Scientist: The target is the TipAS antibiotic-recognition domain protein from Bacillota.

Target sequence: MLEALKEAMLSGDPAGEAAQRAADLHRQWLGFWWNHYSKEAHAGLARMYVEDERFKAYYDRVHPGAAEFLKEAILIYTGMKDR

Starting nanobody, numbered sequentially along the chain: QVQLVESVGGLVQPGDSLRLSCAASGPDVIIAAMAWFRQVPGKEREFVSHIFYNGFTKYADSVEGRFTISRDSAKRTVYLQMNTLAPEDTAAYYCAAVELPPFEEPPRLTFDSWGQGTLVTVSS

Predicted complex (target, then binder):
Amino acid sequence: MLEALKEAMLSGDPAGEAAQRAADLHRQWLGFWWNHYSKEAHAGLARMYVEDERFKAYYDRVHPGAAEFLKEAILIYTGMKDR
Amino acid sequence: QVQLVESVGGLVQPGDSLRLSCAASGPDVIIAAMAWFRQVPGKEREFVSHIFYNGFTKYADSVEGRFTISRDSAKRTVYLQMNTLAPEDTAAYYCAAVELPPFEEPPRLTFDSWGQGTLVTVSS
């Protein structure tokens, strides 16, 4: 269940506490798989969630626009957002 | 939930190589990672290797350098190339898969699907 992402979506703020908590939970889950955490790899995965239609559909089932919101939250979390 | 089917294993000699495959079928869900585990009767199932959706891999220390995990372009078939096999590698080998996760507190690792296992015997 994507409860943390859903809560963050209700806030509407990808830089907000709820959105950043969701990004951190995603990072923690990646820790089961990755030997070393990489901000660049995490940001790359977030961008793929929007670019790959299957990933986008997975997250957008939670709420329309969730994939874009998650991408923005993770880009902020990693410091990889280009203003 | 996907269904996982491993290739037939085999009986080989020490120093031989063997390649296992595991194909996922069923619903068109995202497979975030595919993994290999093995089990010697009477012992706990142990991690061998996994490949994450972005291509990152991980190996147990006991197999690193001898085993290589890879996948097909569709990312629904995983392979385990097992080189320099030794009697200690004799086990039932299991394929496992995990779907893209929920954002839960705390985060959990749960394998959603398991194969039935395939026996690899390295003579002693």

All structures and binding effects here are computed predictions, with no experimental measurements behind them.

What happens in the first round, with Pro102→Gly and Phe103→Ser in the binder's CDR3?

Colleague: The pair is predicted to bind more tightly, and both mutations are carried forward. Phe103 gives up its packing against the target's Leu2, Leu5, Ala22, His26 and Leu70, while serine only grazes Met1. Position 102 loses its faint contacts. Lost packing doesn't explain a gain, though a more flexible loop may settle better. Neither mutation can be credited alone.

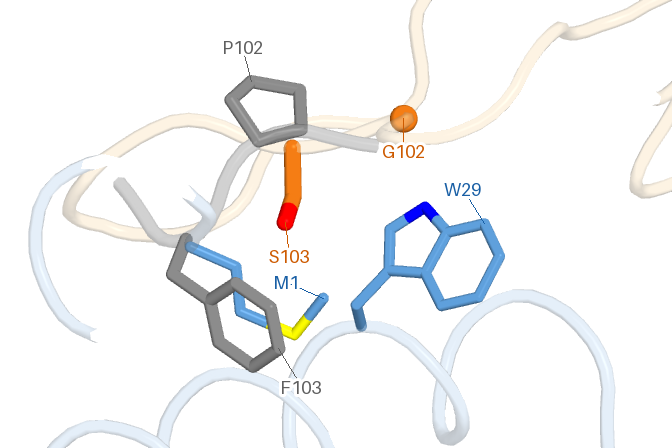
Pro102→Gly and Phe103→Ser near target Met1 and Trp29, with the old binder laid onto the new pose, old side chains gray, new ones orange and target residues blue. In every panel, a dashed line is a polar contact in that particular model; only those that persist from model to model count as bonds in the text.

Scientist: What about Phe52→Met with Tyr53→Phe, in CDR2?

Colleague: That variant is predicted to bind far more weakly than the parent sequence. Phe52 normally rests against the target's Trp29, Leu30, Trp33, Trp34 and Leu45, and Tyr53 against Met48 and Phe55. The mutant has no reliable pose, so losing a ring or a hydroxyl is only a possible cause.

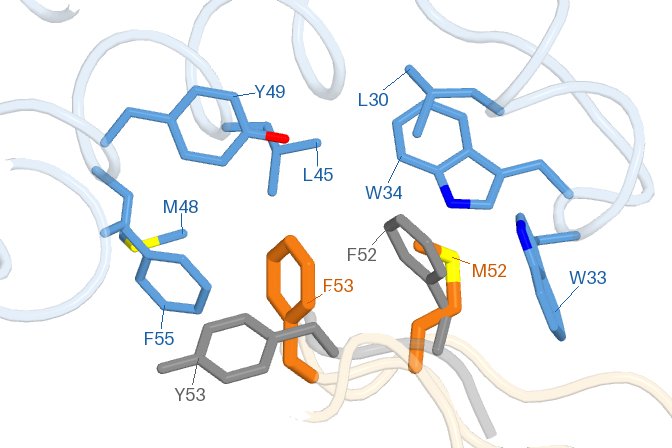
Phe52→Met and Tyr53→Phe, with target residues including Trp33, Trp34, Met48 and Phe55.

Scientist: And Pro101→Val in CDR3?

Colleague: It is predicted to bind more tightly and joins the parent sequence. Proline only brushes the target's Leu2 and Tyr58, whereas valine packs against Tyr58. The binder's Ser103 gains a backbone hydrogen bond to Trp29, and its Glu104 now packs on Trp29 and hydrogen-bonds to Tyr58. Removing proline's constraint may let the loop reseat, apparently outweighing losses that include binder Glu105's salt bridge to target Arg21.

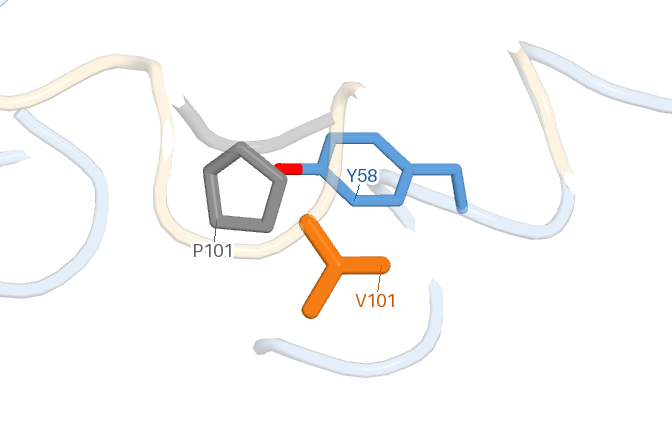
Pro101→Val beside target Tyr58, with the old binder laid onto the new pose.

Scientist: How do Glu104→Gly and Pro107→Gly fare in that loop?

Colleague: Predicted binding is much weaker. Glu104 lies against the target's Met1, Trp29 and Tyr59 and hydrogen-bonds to Tyr58 and Tyr59, while glycine keeps only a light touch on Trp29. Position 107 has no stable contact either way. The lost glutamate is a likely cause, but two more glycines could also loosen the loop.

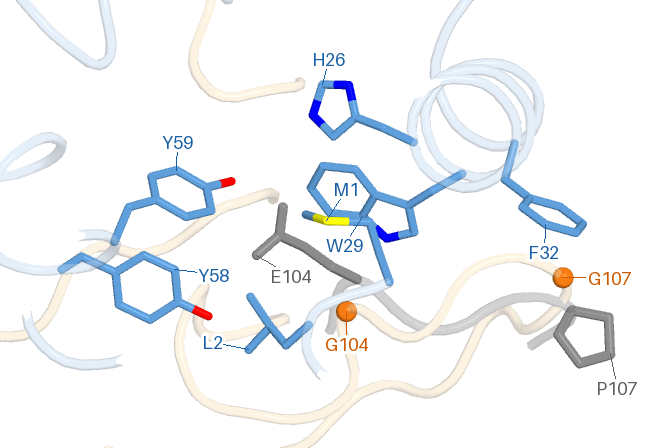
Glu104→Gly and Pro107→Gly, with target residues including Trp29, Phe32, Tyr58 and Tyr59.

Scientist: What does Glu104→Pro do alone?

Colleague: It is predicted to bind far more weakly. Proline makes no lasting target contact, and the binder's Tyr53, Leu100 and Ser103 lose their interactions with target Trp29. That suggests a disturbance reaching beyond the missing tyrosine hydrogen bonds.

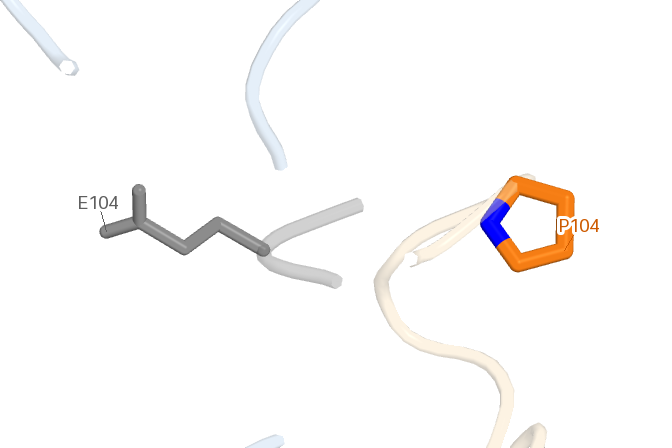
Glu104→Pro, with the old binder laid onto the new pose and no target residue close enough to draw.

Scientist: Take Ile30→Val in CDR1 with Gly102→Ser in CDR3.

Colleague: Together they are expected to bind much more weakly. In the parent sequence, Ile30 packs against the target's Arg54 and Phe55, and Gly102 just skims Tyr58. Valine may be too short, or serine may restrict the loop, but the pose is too uncertain to tell.

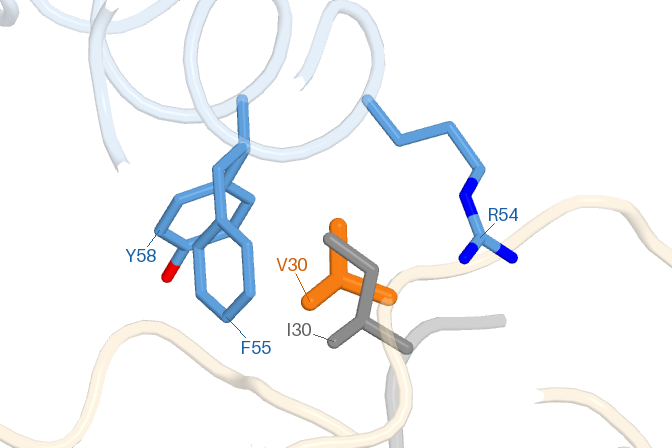
Ile30→Val, with target Arg54, Phe55 and Tyr58.

Scientist: How does Glu104→Tyr compare with the parent sequence?

Colleague: It is predicted to bind far more weakly. The ring packs on target Trp29 but makes neither of glutamate's hydrogen bonds. Binder Val101 also leaves Tyr58, and Ser103 loses its bond to Trp29. A hydroxyl on a bulky ring seems a poor substitute for the carboxylate.

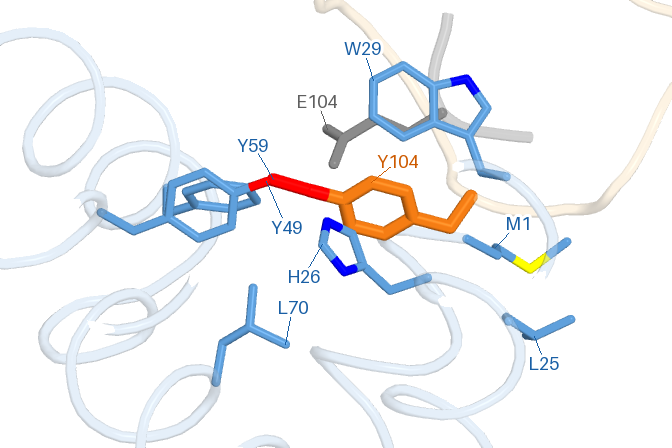
Glu104→Tyr, with target residues including Met1, Trp29 and Tyr59.

Scientist: And Tyr53→Asp in CDR2 with Leu100→Val in CDR3?

Colleague: The prediction is much weaker binding, with no dependable pose. Tyr53 in the parent sequence contacts the target's Trp29, Leu45, Met48, Tyr49 and Phe55, hydrogen-bonding to Tyr49. Leu100 meets Trp29, Phe55 and Tyr58. Burying a charge there would probably be costly, and valine has less reach than leucine.

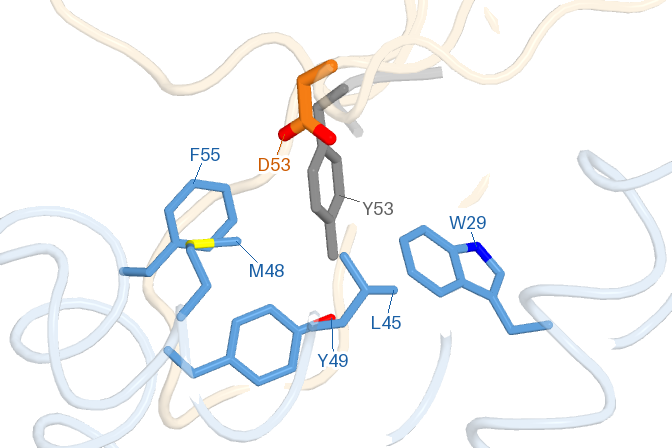
Tyr53→Asp laid onto the earlier design's pose, with target Trp29, Leu45, Met48, Tyr49 and Phe55.

Scientist: What if Tyr53→Ala comes with Leu109→Trp in CDR3?

Colleague: This pair is also predicted to bind far more weakly. Alanine cannot fill the tyrosine's space, and tryptophan may crowd the spot where Leu109 meets the target's Phe32 and Trp33. Without a trustworthy pose, both explanations remain guesses.

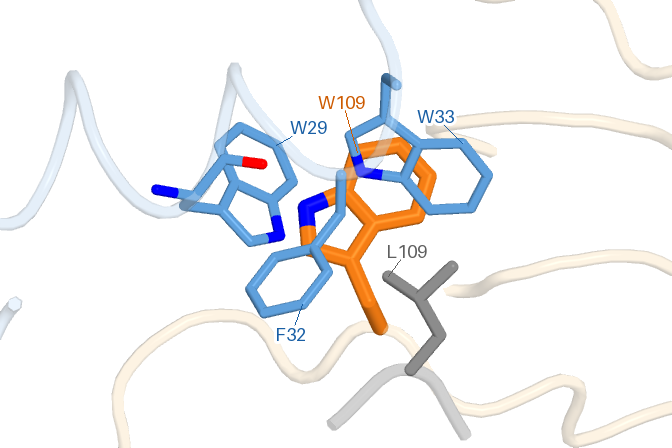
Leu109→Trp laid onto the earlier design's pose, with target Trp29, Phe32 and Trp33.

Scientist: What does Glu104→Trp give?

Colleague: Much weaker predicted binding. Tryptophan packs against the target's Leu2, Leu25, His26 and Trp29, but the hydrogen bonds to Tyr58 and Tyr59 are gone. Binder Tyr53 also loses Trp29, and Pro106 loses Phe32. New hydrophobic contact apparently cannot replace the polar anchoring.

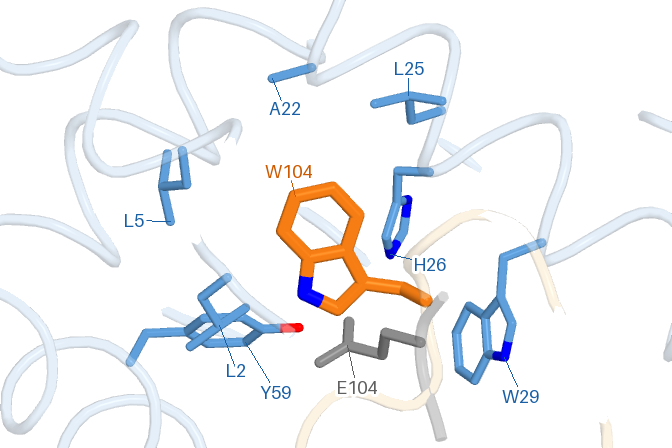
Glu104→Trp, with target residues including Leu2, Leu25, His26 and Trp29.

Scientist: In CDR2, how about Phe52→Leu with Phe56→Leu?

Colleague: They are predicted to bind far more weakly, and the pose is unresolved. Phe52 ordinarily sits among the target's Trp29, Leu30, Trp33 and Trp34, with Phe56 against Trp34 and Ala41. Leucine is still hydrophobic, so this tryptophan-rich surface may prefer a broad, flat ring at one or both positions.

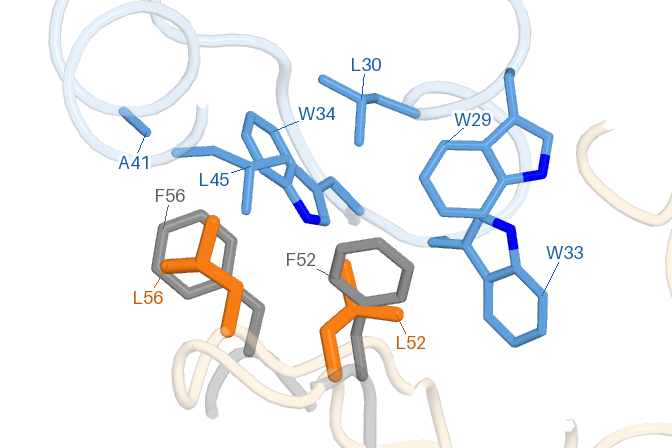
Phe52→Leu and Phe56→Leu, with target residues including Trp29, Trp33, Trp34 and Ala41.

Scientist: And Ser103→Ala in CDR3?

Colleague: It is predicted to bind more weakly, though the drop is not a large one. The hydrogen bond to target Trp29 survives, since it uses the binder's backbone, but binder Pro106 loses contact with Phe32. Serine's hydroxyl may help shape the loop, although the contacts don't establish that.

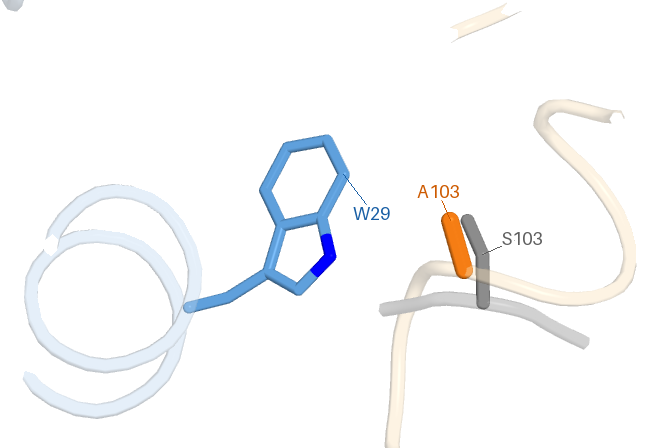
Ser103→Ala beside target Trp29.

Scientist: What follows from the binder's Lys58→Arg in CDR2 with Leu100→Asn in CDR3?

Colleague: Binding is predicted to be much weaker. Where lysine makes only glancing contact, arginine hydrogen-bonds to the target's Asn35 and the backbone of Phe32 and Trp34. However, asparagine hardly reaches Trp29 and Tyr58 and loses leucine's contact with Phe55. A polar residue in this aromatic patch plausibly costs more than the new bonds return, though the effects aren't separated.

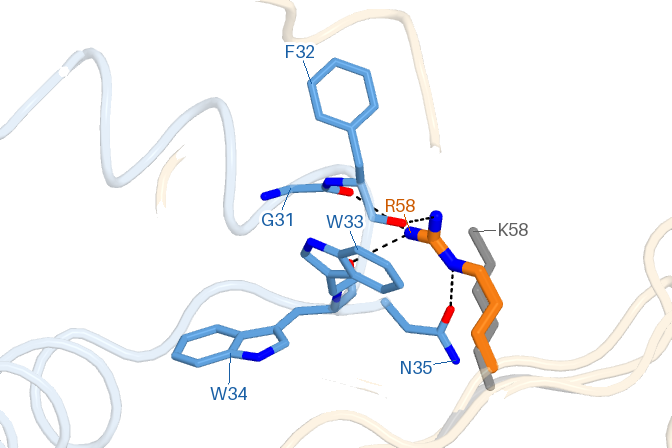
Lys58→Arg, with target residues including Phe32, Trp34 and Asn35.

Scientist: How about Asp28→Glu in CDR1 and Asn54→Glu in CDR2?

Colleague: That variant is expected to bind far more weakly and has no credible pose. Asp28 forms a salt bridge with target Arg54, while the binder's Asn54 packs against Trp34 and Leu45. A longer acid could misalign the bridge, and a new charge could be unwelcome beside those nonpolar residues.

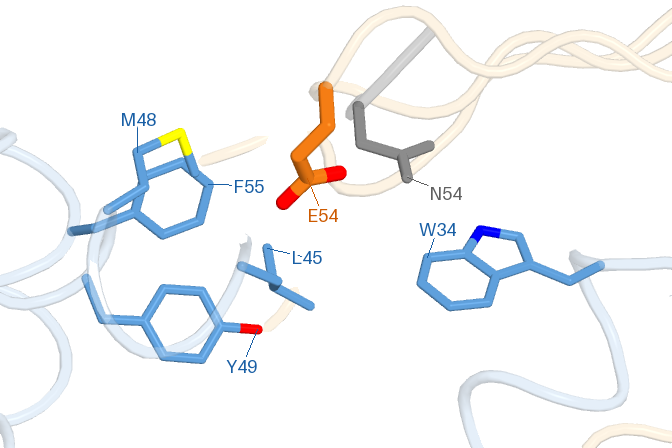
Asn54→Glu, with target residues including Trp34 and Leu45.

Scientist: And Glu104→Leu with Pro107→Val in CDR3?

Colleague: Predicted binding is again much weaker, with no pose firm enough to interpret. Leucine cannot supply glutamate's hydrogen bonds to the target's Tyr58 and Tyr59, which fits the other replacements at 104. Pro107 has no consistent target contact, but replacing it could alter the loop's shape.

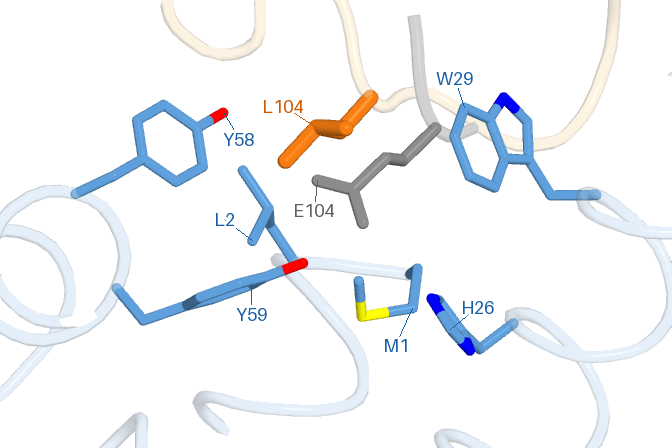
Glu104→Leu, with target residues including Met1, Trp29, Tyr58 and Tyr59.

Scientist: What happens with Ala32→Tyr in CDR1 alongside Lys58→Arg?

Colleague: The combination is predicted to bind far more weakly. Alanine scarcely meets target Trp29, whereas tyrosine packs on Trp29 and Phe55 and hydrogen-bonds to Tyr49. Arginine again bonds to Asn35 and the Phe32 backbone. Yet binder Tyr53 loses Trp29 and Leu45, and Val29 loses its backbone bond to Arg54. The new ring may displace Tyr53, but arginine is never tested alone and could share the blame.

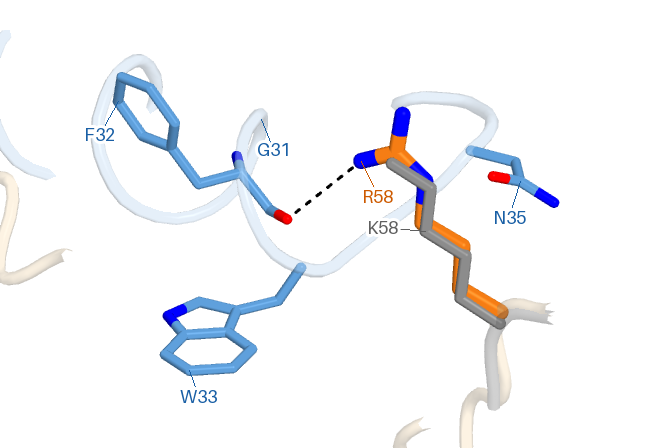
Lys58→Arg, with target Gly31, Phe32, Trp33 and Asn35.

Scientist: Which design is best overall?

Colleague: The one carrying Pro101→Val, Pro102→Gly and Phe103→Ser. It is predicted to bind far more tightly than the starting nanobody, with a confidently modelled interface.

Final sequence: QVQLVESVGGLVQPGDSLRLSCAASGPDVIIAAMAWFRQVPGKEREFVSHIFYNGFTKYADSVEGRFTISRDSAKRTVYLQMNTLAPEDTAAYYCAAVELVGSEEPPRLTFDSWGQGTLVTVSS

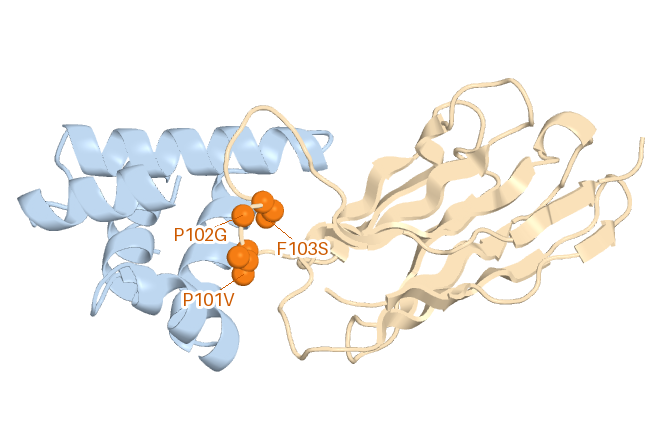
The whole final complex, with the target pale blue, the binder pale orange and side chains that differ from the start as orange spheres.

Scientist: So what does this target want from a binder?

Colleague: The predictions favor covering its aromatic surface with well-fitted side chains. On the binder, that means rings at 52, 53 and 56 against the target's Trp29, Trp33, Trp34 and Phe55. It also means aliphatic residues at Ile30, Leu100 and Leu109, and Asp28 opposite target Arg54. These preferences are tentative because they come from paired mutations.

Single mutations give clearer support in CDR3: valine over proline at 101, serine over alanine at 103, and glutamate at 104, hydrogen-bonding to the target's Tyr58 and Tyr59. The predictions favor keeping Gly102 with them. They argue against proline or large rings at 104, against variants that shrink the hydrophobic contacts at 52, 53 and 100, and against adding contacts that disturb those already in place.